# Substitutions in an antibody Fv against UPF0250 protein HD_2015

A valine near the end of a helix was the most distinctive residue of this site on HD_2015, a UPF0250 protein from Gammaproteobacteria. The starting antibody met it with both chains: the heavy chain hydrogen-bonded to its backbone while the light chain packed against it.

Target: MPQAINLKDLPQAKLKDLLEFPCAFTFKVVGIHREDLVEDVVAITQVHAKGDCNPRQQRSSKGTYNSVSIDIIAEHIDQIETLYLELAKITGVRMVL

Starting Fv: VH: QVQLQESGPGLVKPSETLSLTCTVSGFDISSNALHWVRQAPGKGLEWLGVILSNGRAKYNTPFTSRLTISVDTSKNQFSLKLSSVTAADTAVYYCARNEYEILDHWGQGTLVTVSS VL: EIVLTQSPDFQSVTPKEKVTITCRASQSVSSILHWYQQKPDQSPKLLIKHATTLESGIPSRFSGSGSGTDFTLTINSLEAEDAATYYCQQFVTLRLTFGQGTKLEIK

All structures here came from modelling, and their effects on binding were computed rather than measured. Numbering is sequential along each chain, which made that valine target V47. Each mutant was built on the best design so far, called the working design.

## Heavy-chain N54S

Heavy-chain N54, in CDR-H2, lay against target E39 and A43 and hydrogen-bonded to D40. Against the starting design, N54S was predicted to be about equivalent, and it was not kept. Serine only grazed those residues, while heavy-chain Y100 picked up a contact with target H48. The bond to D40 apparently contributed little, or its loss was offset.

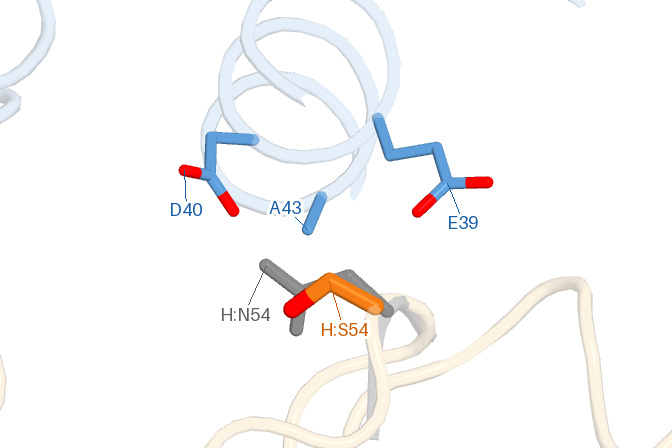
Heavy-chain N54S, with the old side chain gray, the new one orange, and target E39, D40 and A43 blue. Here and below, any dashes link polar atoms that lie close in one sampled model; the text follows the consensus of the predictions, so the two can differ.

## Heavy-chain N98Y

In CDR-H3, heavy-chain N98 hydrogen-bonded to the backbone of target V47. In this binder, N98Y sharply reduced predicted binding. The complex could not be modelled reliably, so there were no new contacts to read. An aromatic ring probably could not replace a short amide so close to the target backbone.

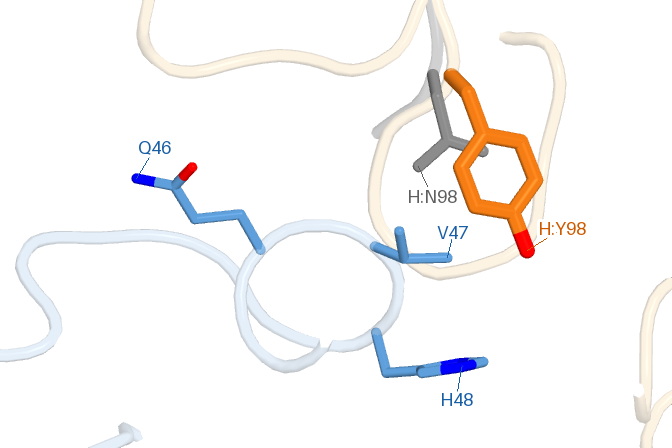
Heavy-chain N98Y with target Q46, V47 and H48.

## Heavy-chain N98W

Tryptophan was next to replace heavy-chain N98, the partner of the target V47 backbone. According to the prediction, this mutant bound far worse than the working design. It too lacked a dependable placement. Tryptophan can donate a hydrogen bond, so size and geometry seemed the likelier problem.

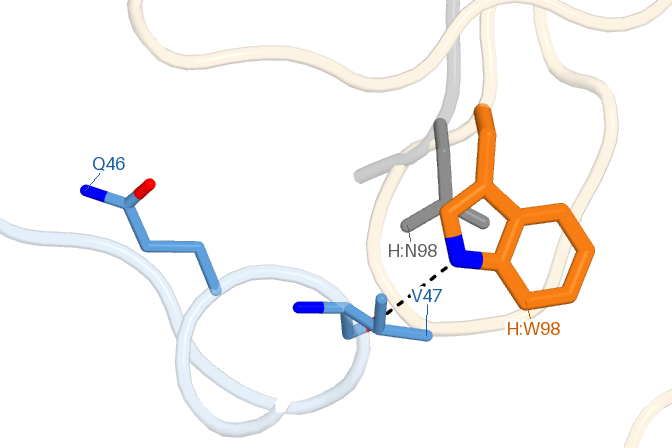
Heavy-chain N98W with target Q46 and V47.

## Heavy-chain N32Y and E101S

Heavy-chain N32, in CDR-H1, had no consistent target contact. Heavy-chain E101, in CDR-H3, made a backbone-to-backbone hydrogen bond with target V47, and both touched and hydrogen-bonded to H48. The pair came out stronger than the working design in the prediction, and both substitutions were carried forward.

Y32 also found no steady partner. S101 kept the backbone bond but let go of target H48, against which heavy-chain Y100 now rested. Removing a carboxylate may have helped on this acidic surface, though neither substitution was tested alone.

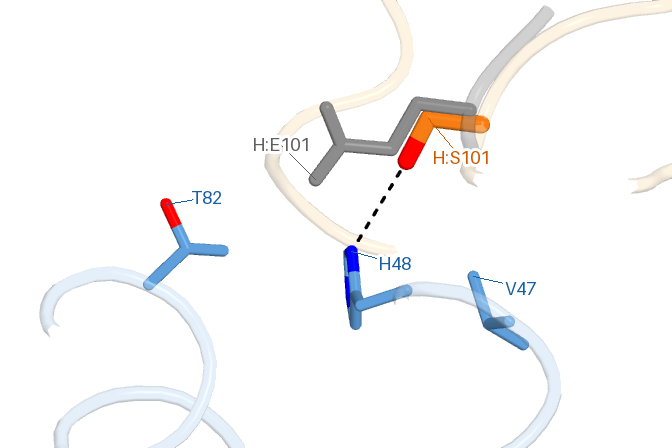
Heavy-chain E101S with target V47, H48 and T82.

## Heavy-chain S101G

The new heavy-chain S101 held target V47 through its backbone alone. Changing it to glycine greatly reduced computed binding. That bond survived, but neighbouring heavy-chain Y100 lost its packing with target H48 and E75 and its hydrogen bond to Q79, touching A49 instead. Glycine allows many more backbone conformations, so it plausibly loosened the loop that positioned Y100.

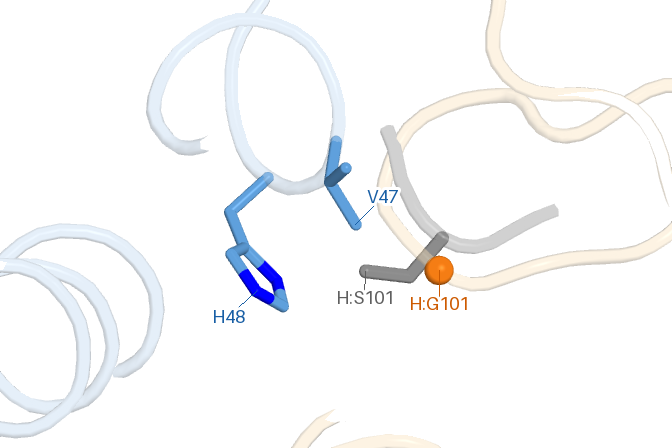
Heavy-chain S101G with target V47 and H48.

## Heavy-chain N54S and R56K, light-chain S30L

Heavy-chain N54 contacted target E39, D40 and A43. Nearby, heavy-chain R56 formed salt bridges with target D36 and D40, close to the like-charged R34. Light-chain S30, in CDR-L1, rested on target D78. The triple mutant was predicted to bind worse than the working design.

The antibody shifted: S54 hydrogen-bonded to target Q46, K56 paired with target E39, and L30 reached target L85. New heavy-chain contacts formed with target Q46, K50 and G51, but heavy-chain Y100 lost its H48 packing and Q79 hydrogen bond, and light-chain S31 its backbone bond with target D78. The new arrangement seemed a poor trade, with no single substitution clearly responsible.

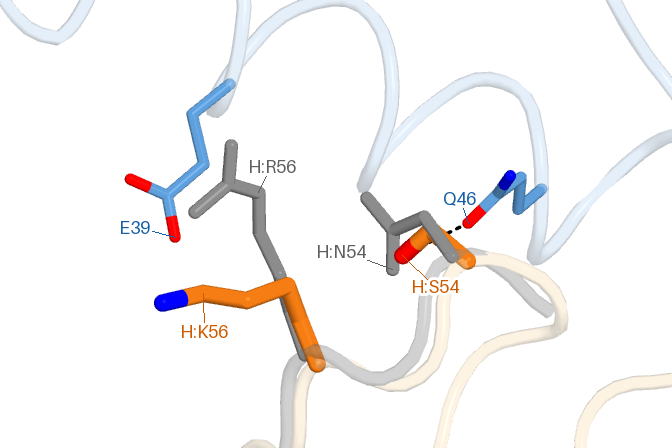
Heavy-chain N54S and R56K with target E39 and Q46, the old binder overlaid on the new pose.

## Heavy-chain Y100K, light-chain I32Y

Heavy-chain Y100 lay against target H48, K50, E75 and Q79, hydrogen-bonding to Q79. Light-chain I32, in CDR-L1, sat against target D78 and T82. Relative to the working design, predicted binding of this double mutant was weaker.

K100 contacted target A49 and K50 and formed a salt bridge with E75. Y32 lay against target D78 and Q79, with a backbone hydrogen bond to D78, but no longer touched T82. Either substitution could have caused the loss.

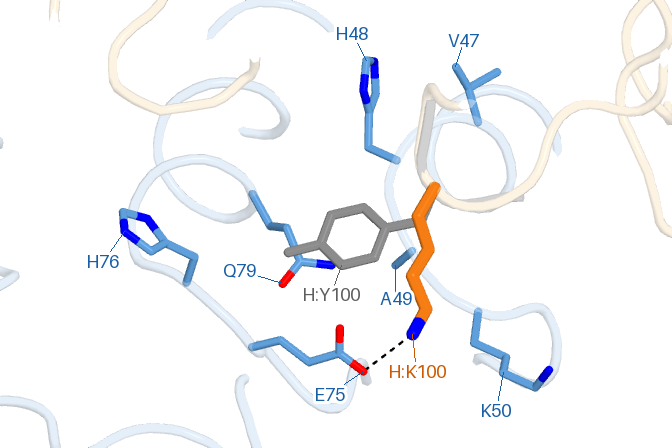
Heavy-chain Y100K with target A49, K50, E75 and Q79.

## Heavy-chain R56T and N98R, light-chain I32R

Heavy-chain R56 paired with target D36 and D40, heavy-chain N98 bonded to the target V47 backbone, and light-chain I32 touched target D78 and T82. Together, these substitutions cut predicted binding severely. No trustworthy complex emerged. The earlier results made losing N98 a reasonable suspect, although threonine also removed the charge needed for the salt bridges.

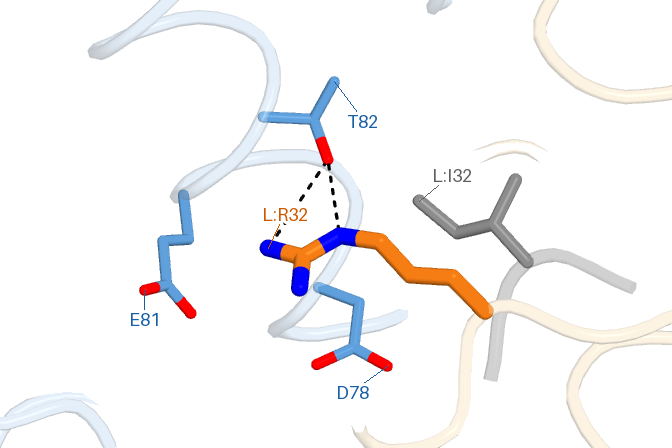
Light-chain I32R with target D78, E81 and T82.

## Heavy-chain R56K, light-chain S30R and T93N

Heavy-chain R56 bridged target D36 and D40, and light-chain S30 touched target D78. Light-chain T93, in CDR-L3, only brushed target E86 and K89. According to the prediction, this mutant bound better than the working design, which it replaced.

K56 preserved the salt bridges, still near target R34. R30 stayed against target D78 and added a salt bridge with E81, while N93 made a backbone hydrogen bond with target E86 and another bond to K89. The added polar contacts along this helix offered a plausible explanation, but the credit belonged to the set.

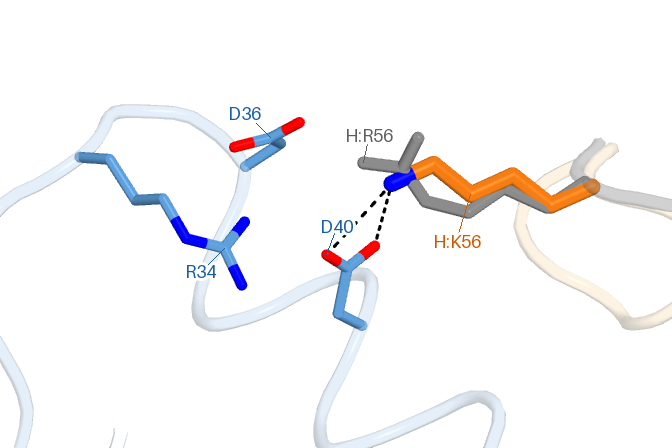
Heavy-chain R56K with target R34, D36 and D40.

## Heavy-chain K56H, light-chain S31Q

Heavy-chain K56 paired with target D36 and D40, and light-chain S31 held target D78 through backbone and side-chain hydrogen bonds. In this binder, the two substitutions lowered predicted binding.

H56 scarcely reached target D40. Q31 kept the backbone bond, but its side chain turned to target H76. Histidine is shorter than lysine and mostly uncharged, so the lost salt bridges probably mattered, as may the redirected hydrogen bond.

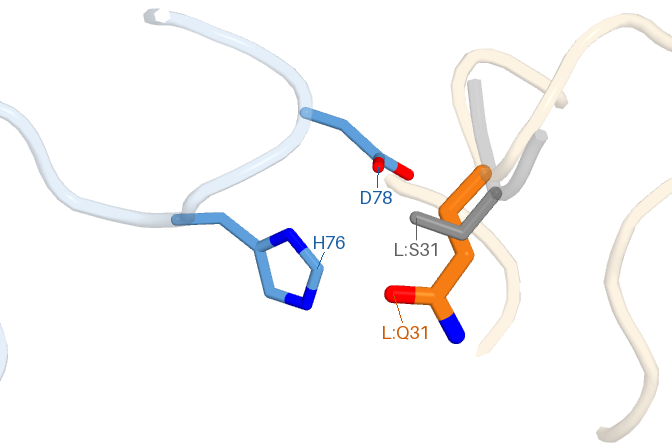
Light-chain S31Q with target H76 and D78.

## Heavy-chain Y100K

Heavy-chain Y100 now rested on target H48, E75 and Q79, with hydrogen bonds to Q79 and, backbone to backbone, V47. Y100K alone was predicted to be stronger than the working design, and it was kept.

Lysine stretched along target H48, A49 and K50 and formed a salt bridge with E75. Its methylenes probably replaced some of the ring's packing while its amine complemented the acid. This pointed to light-chain I32Y as the liability in the earlier pairing, although the background had since changed.

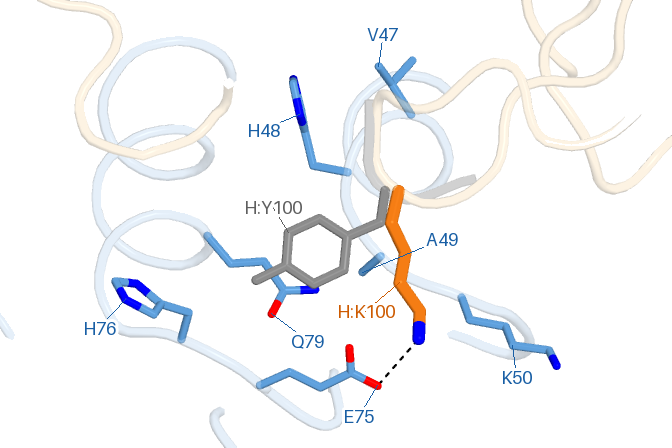
Heavy-chain Y100K with target H48, A49, K50 and E75.

## Light-chain I32Y

Light-chain I32 was seated against target T82. On its own, I32Y drastically reduced computed binding. The antibody could not be placed with confidence. A compact, branched side chain apparently suited this helix face better than a long aromatic one.

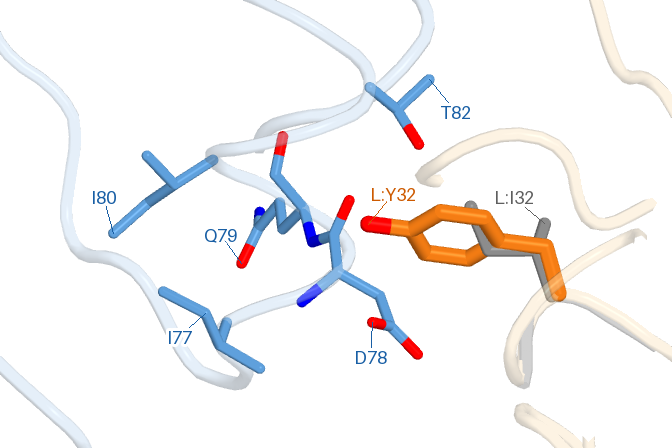
Light-chain I32Y overlaid on the earlier design's pose, with target D78, Q79 and T82.

## Heavy-chain S101G, light-chain I32Y and V92I

Heavy-chain S101 bonded to the target V47 backbone, light-chain I32 touched target T82, and light-chain V92, in CDR-L3, grazed target E86. The prediction had this mutant binding far worse than the working design.

G101 kept the backbone bond and I92 stayed peripheral. Y32 left target T82, hydrogen-bonded to H48, and met D78 through packing and a backbone bond. Those extra contacts did not rescue a mutant carrying two substitutions that had each been costly alone.

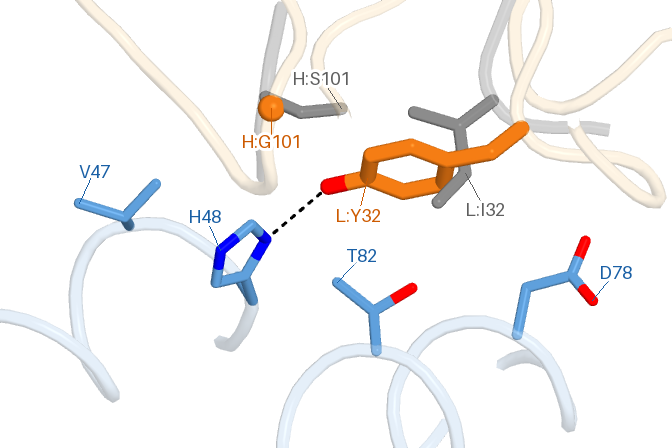
Light-chain I32Y and heavy-chain S101G with target V47, H48, D78 and T82.

## Heavy-chain S53I

Heavy-chain S53, in CDR-H2, hydrogen-bonded to target Q46. S53I and the working design were roughly equivalent in predicted binding, so serine stayed. Isoleucine leaned on target A43 and Q46, and that packing presumably made up for the missing bond.

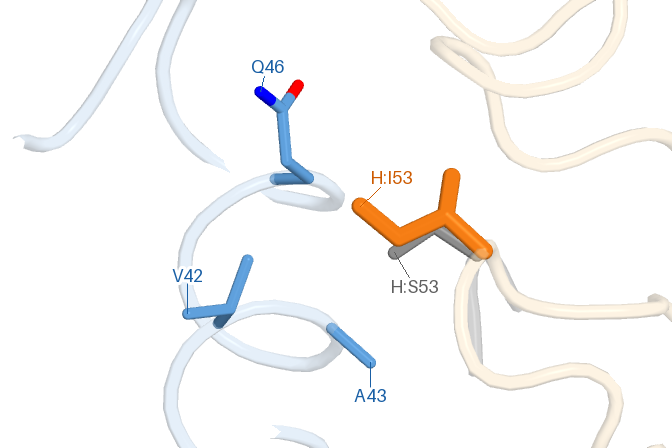
Heavy-chain S53I with target V42, A43 and Q46.

## Light-chain N93D

Light-chain N93 had a backbone hydrogen bond with target E86 and also bonded to K89. N93D did not appreciably alter predicted binding and was not adopted. Aspartate retained the backbone bond and formed a salt bridge with K89, but placed negative charge beside E86. Attraction and repulsion may have cancelled.

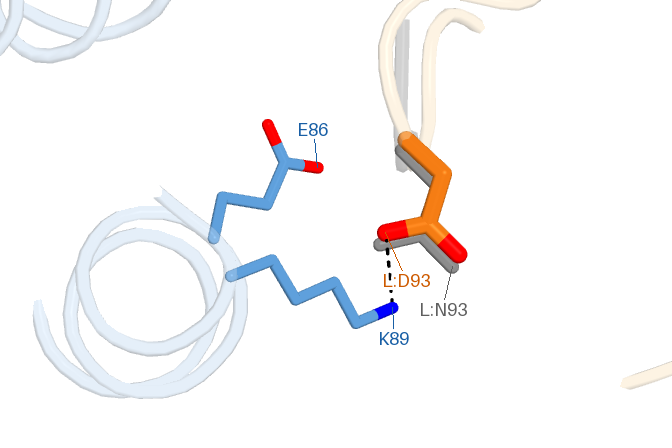
Light-chain N93D with target E86 and K89.

## Heavy-chain S31N and E99L, light-chain I32V

Heavy-chain S31, in CDR-H1, skimmed target Q46, heavy-chain E99 in CDR-H3 lay against target K50, and light-chain I32 touched target T82. This mutant was predicted to bind far worse than the working design.

N31 remained marginal and L99 still touched target K50. V32 contacted target D78 instead of T82, and light-chain R30 lost its D78 packing. Removing an acid beside K50 or shortening the isoleucine could have hurt, but these modest contact changes did not fully explain so large a drop.

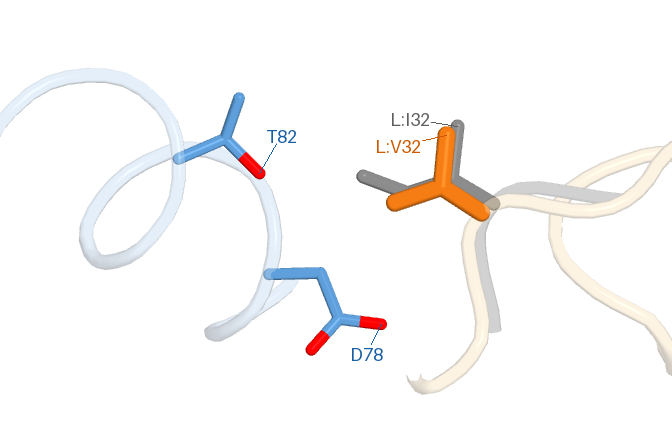
Light-chain I32V with target D78 and T82.

## Heavy-chain N98Y, light-chain L94I

Heavy-chain N98 bonded to the target V47 backbone, while light-chain L94, in CDR-L3, nestled against target I44 and V47. Beside the working design, the pair was far weaker in the prediction. No reliable binding mode was found. N98Y alone had behaved the same way, so little could be learned about L94I.

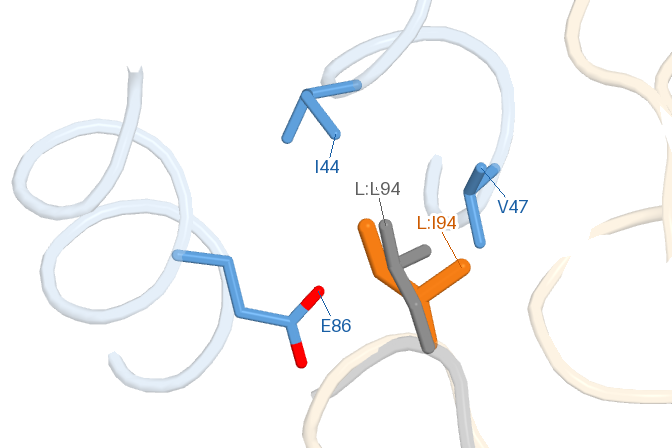
Light-chain L94I overlaid on the earlier design's pose, with target I44, V47 and E86.

## The resulting design

The best design overall carried heavy-chain N32Y, R56K, Y100K and E101S with light-chain S30R and T93N. It was predicted to bind far better than the start, with a confidently modelled interface.

Final Fv: VH: QVQLQESGPGLVKPSETLSLTCTVSGFDISSYALHWVRQAPGKGLEWLGVILSNGKAKYNTPFTSRLTISVDTSKNQFSLKLSSVTAADTAVYYCARNEKSILDHWGQGTLVTVSS VL: EIVLTQSPDFQSVTPKEKVTITCRASQSVRSILHWYQQKPDQSPKLLIKHATTLESGIPSRFSGSGSGTDFTLTINSLEAEDAATYYCQQFVNLRLTFGQGTKLEIK

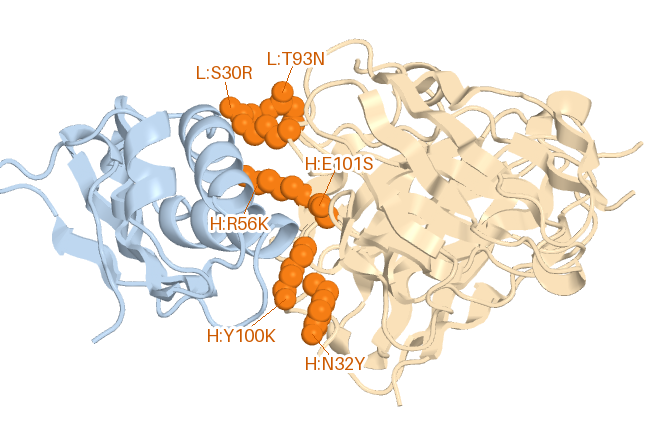
The whole final complex, with the target pale blue, the binder pale orange, and side chains that differ from the start as orange spheres.

## What this target wanted from a binder

The predictions favored an interface centred on target V47. Heavy-chain N98 and S101 held its backbone, and hydrophobic light-chain F91 and L94 packed against it, though those two were never varied alone. Light-chain position 32 did best as isoleucine against target T82.

Around that centre, they favored positive side chains facing target acids: heavy-chain K56 at D36 and D40, heavy-chain K100 at E75, and light-chain R30 at E81. Small polar residues supplied hydrogen bonds, light-chain S31 to target D78 and light-chain N93 to target E86 and K89. Heavy-chain positions 53 and 54 and light-chain 93 tolerated the single substitutions tried.

The clearest things to avoid were aromatic bulk at heavy-chain 98, tyrosine at light-chain 32 and glycine at heavy-chain 101. Losing the positive charge at heavy-chain 56 also looked unfavorable, though that evidence came only from combined substitutions.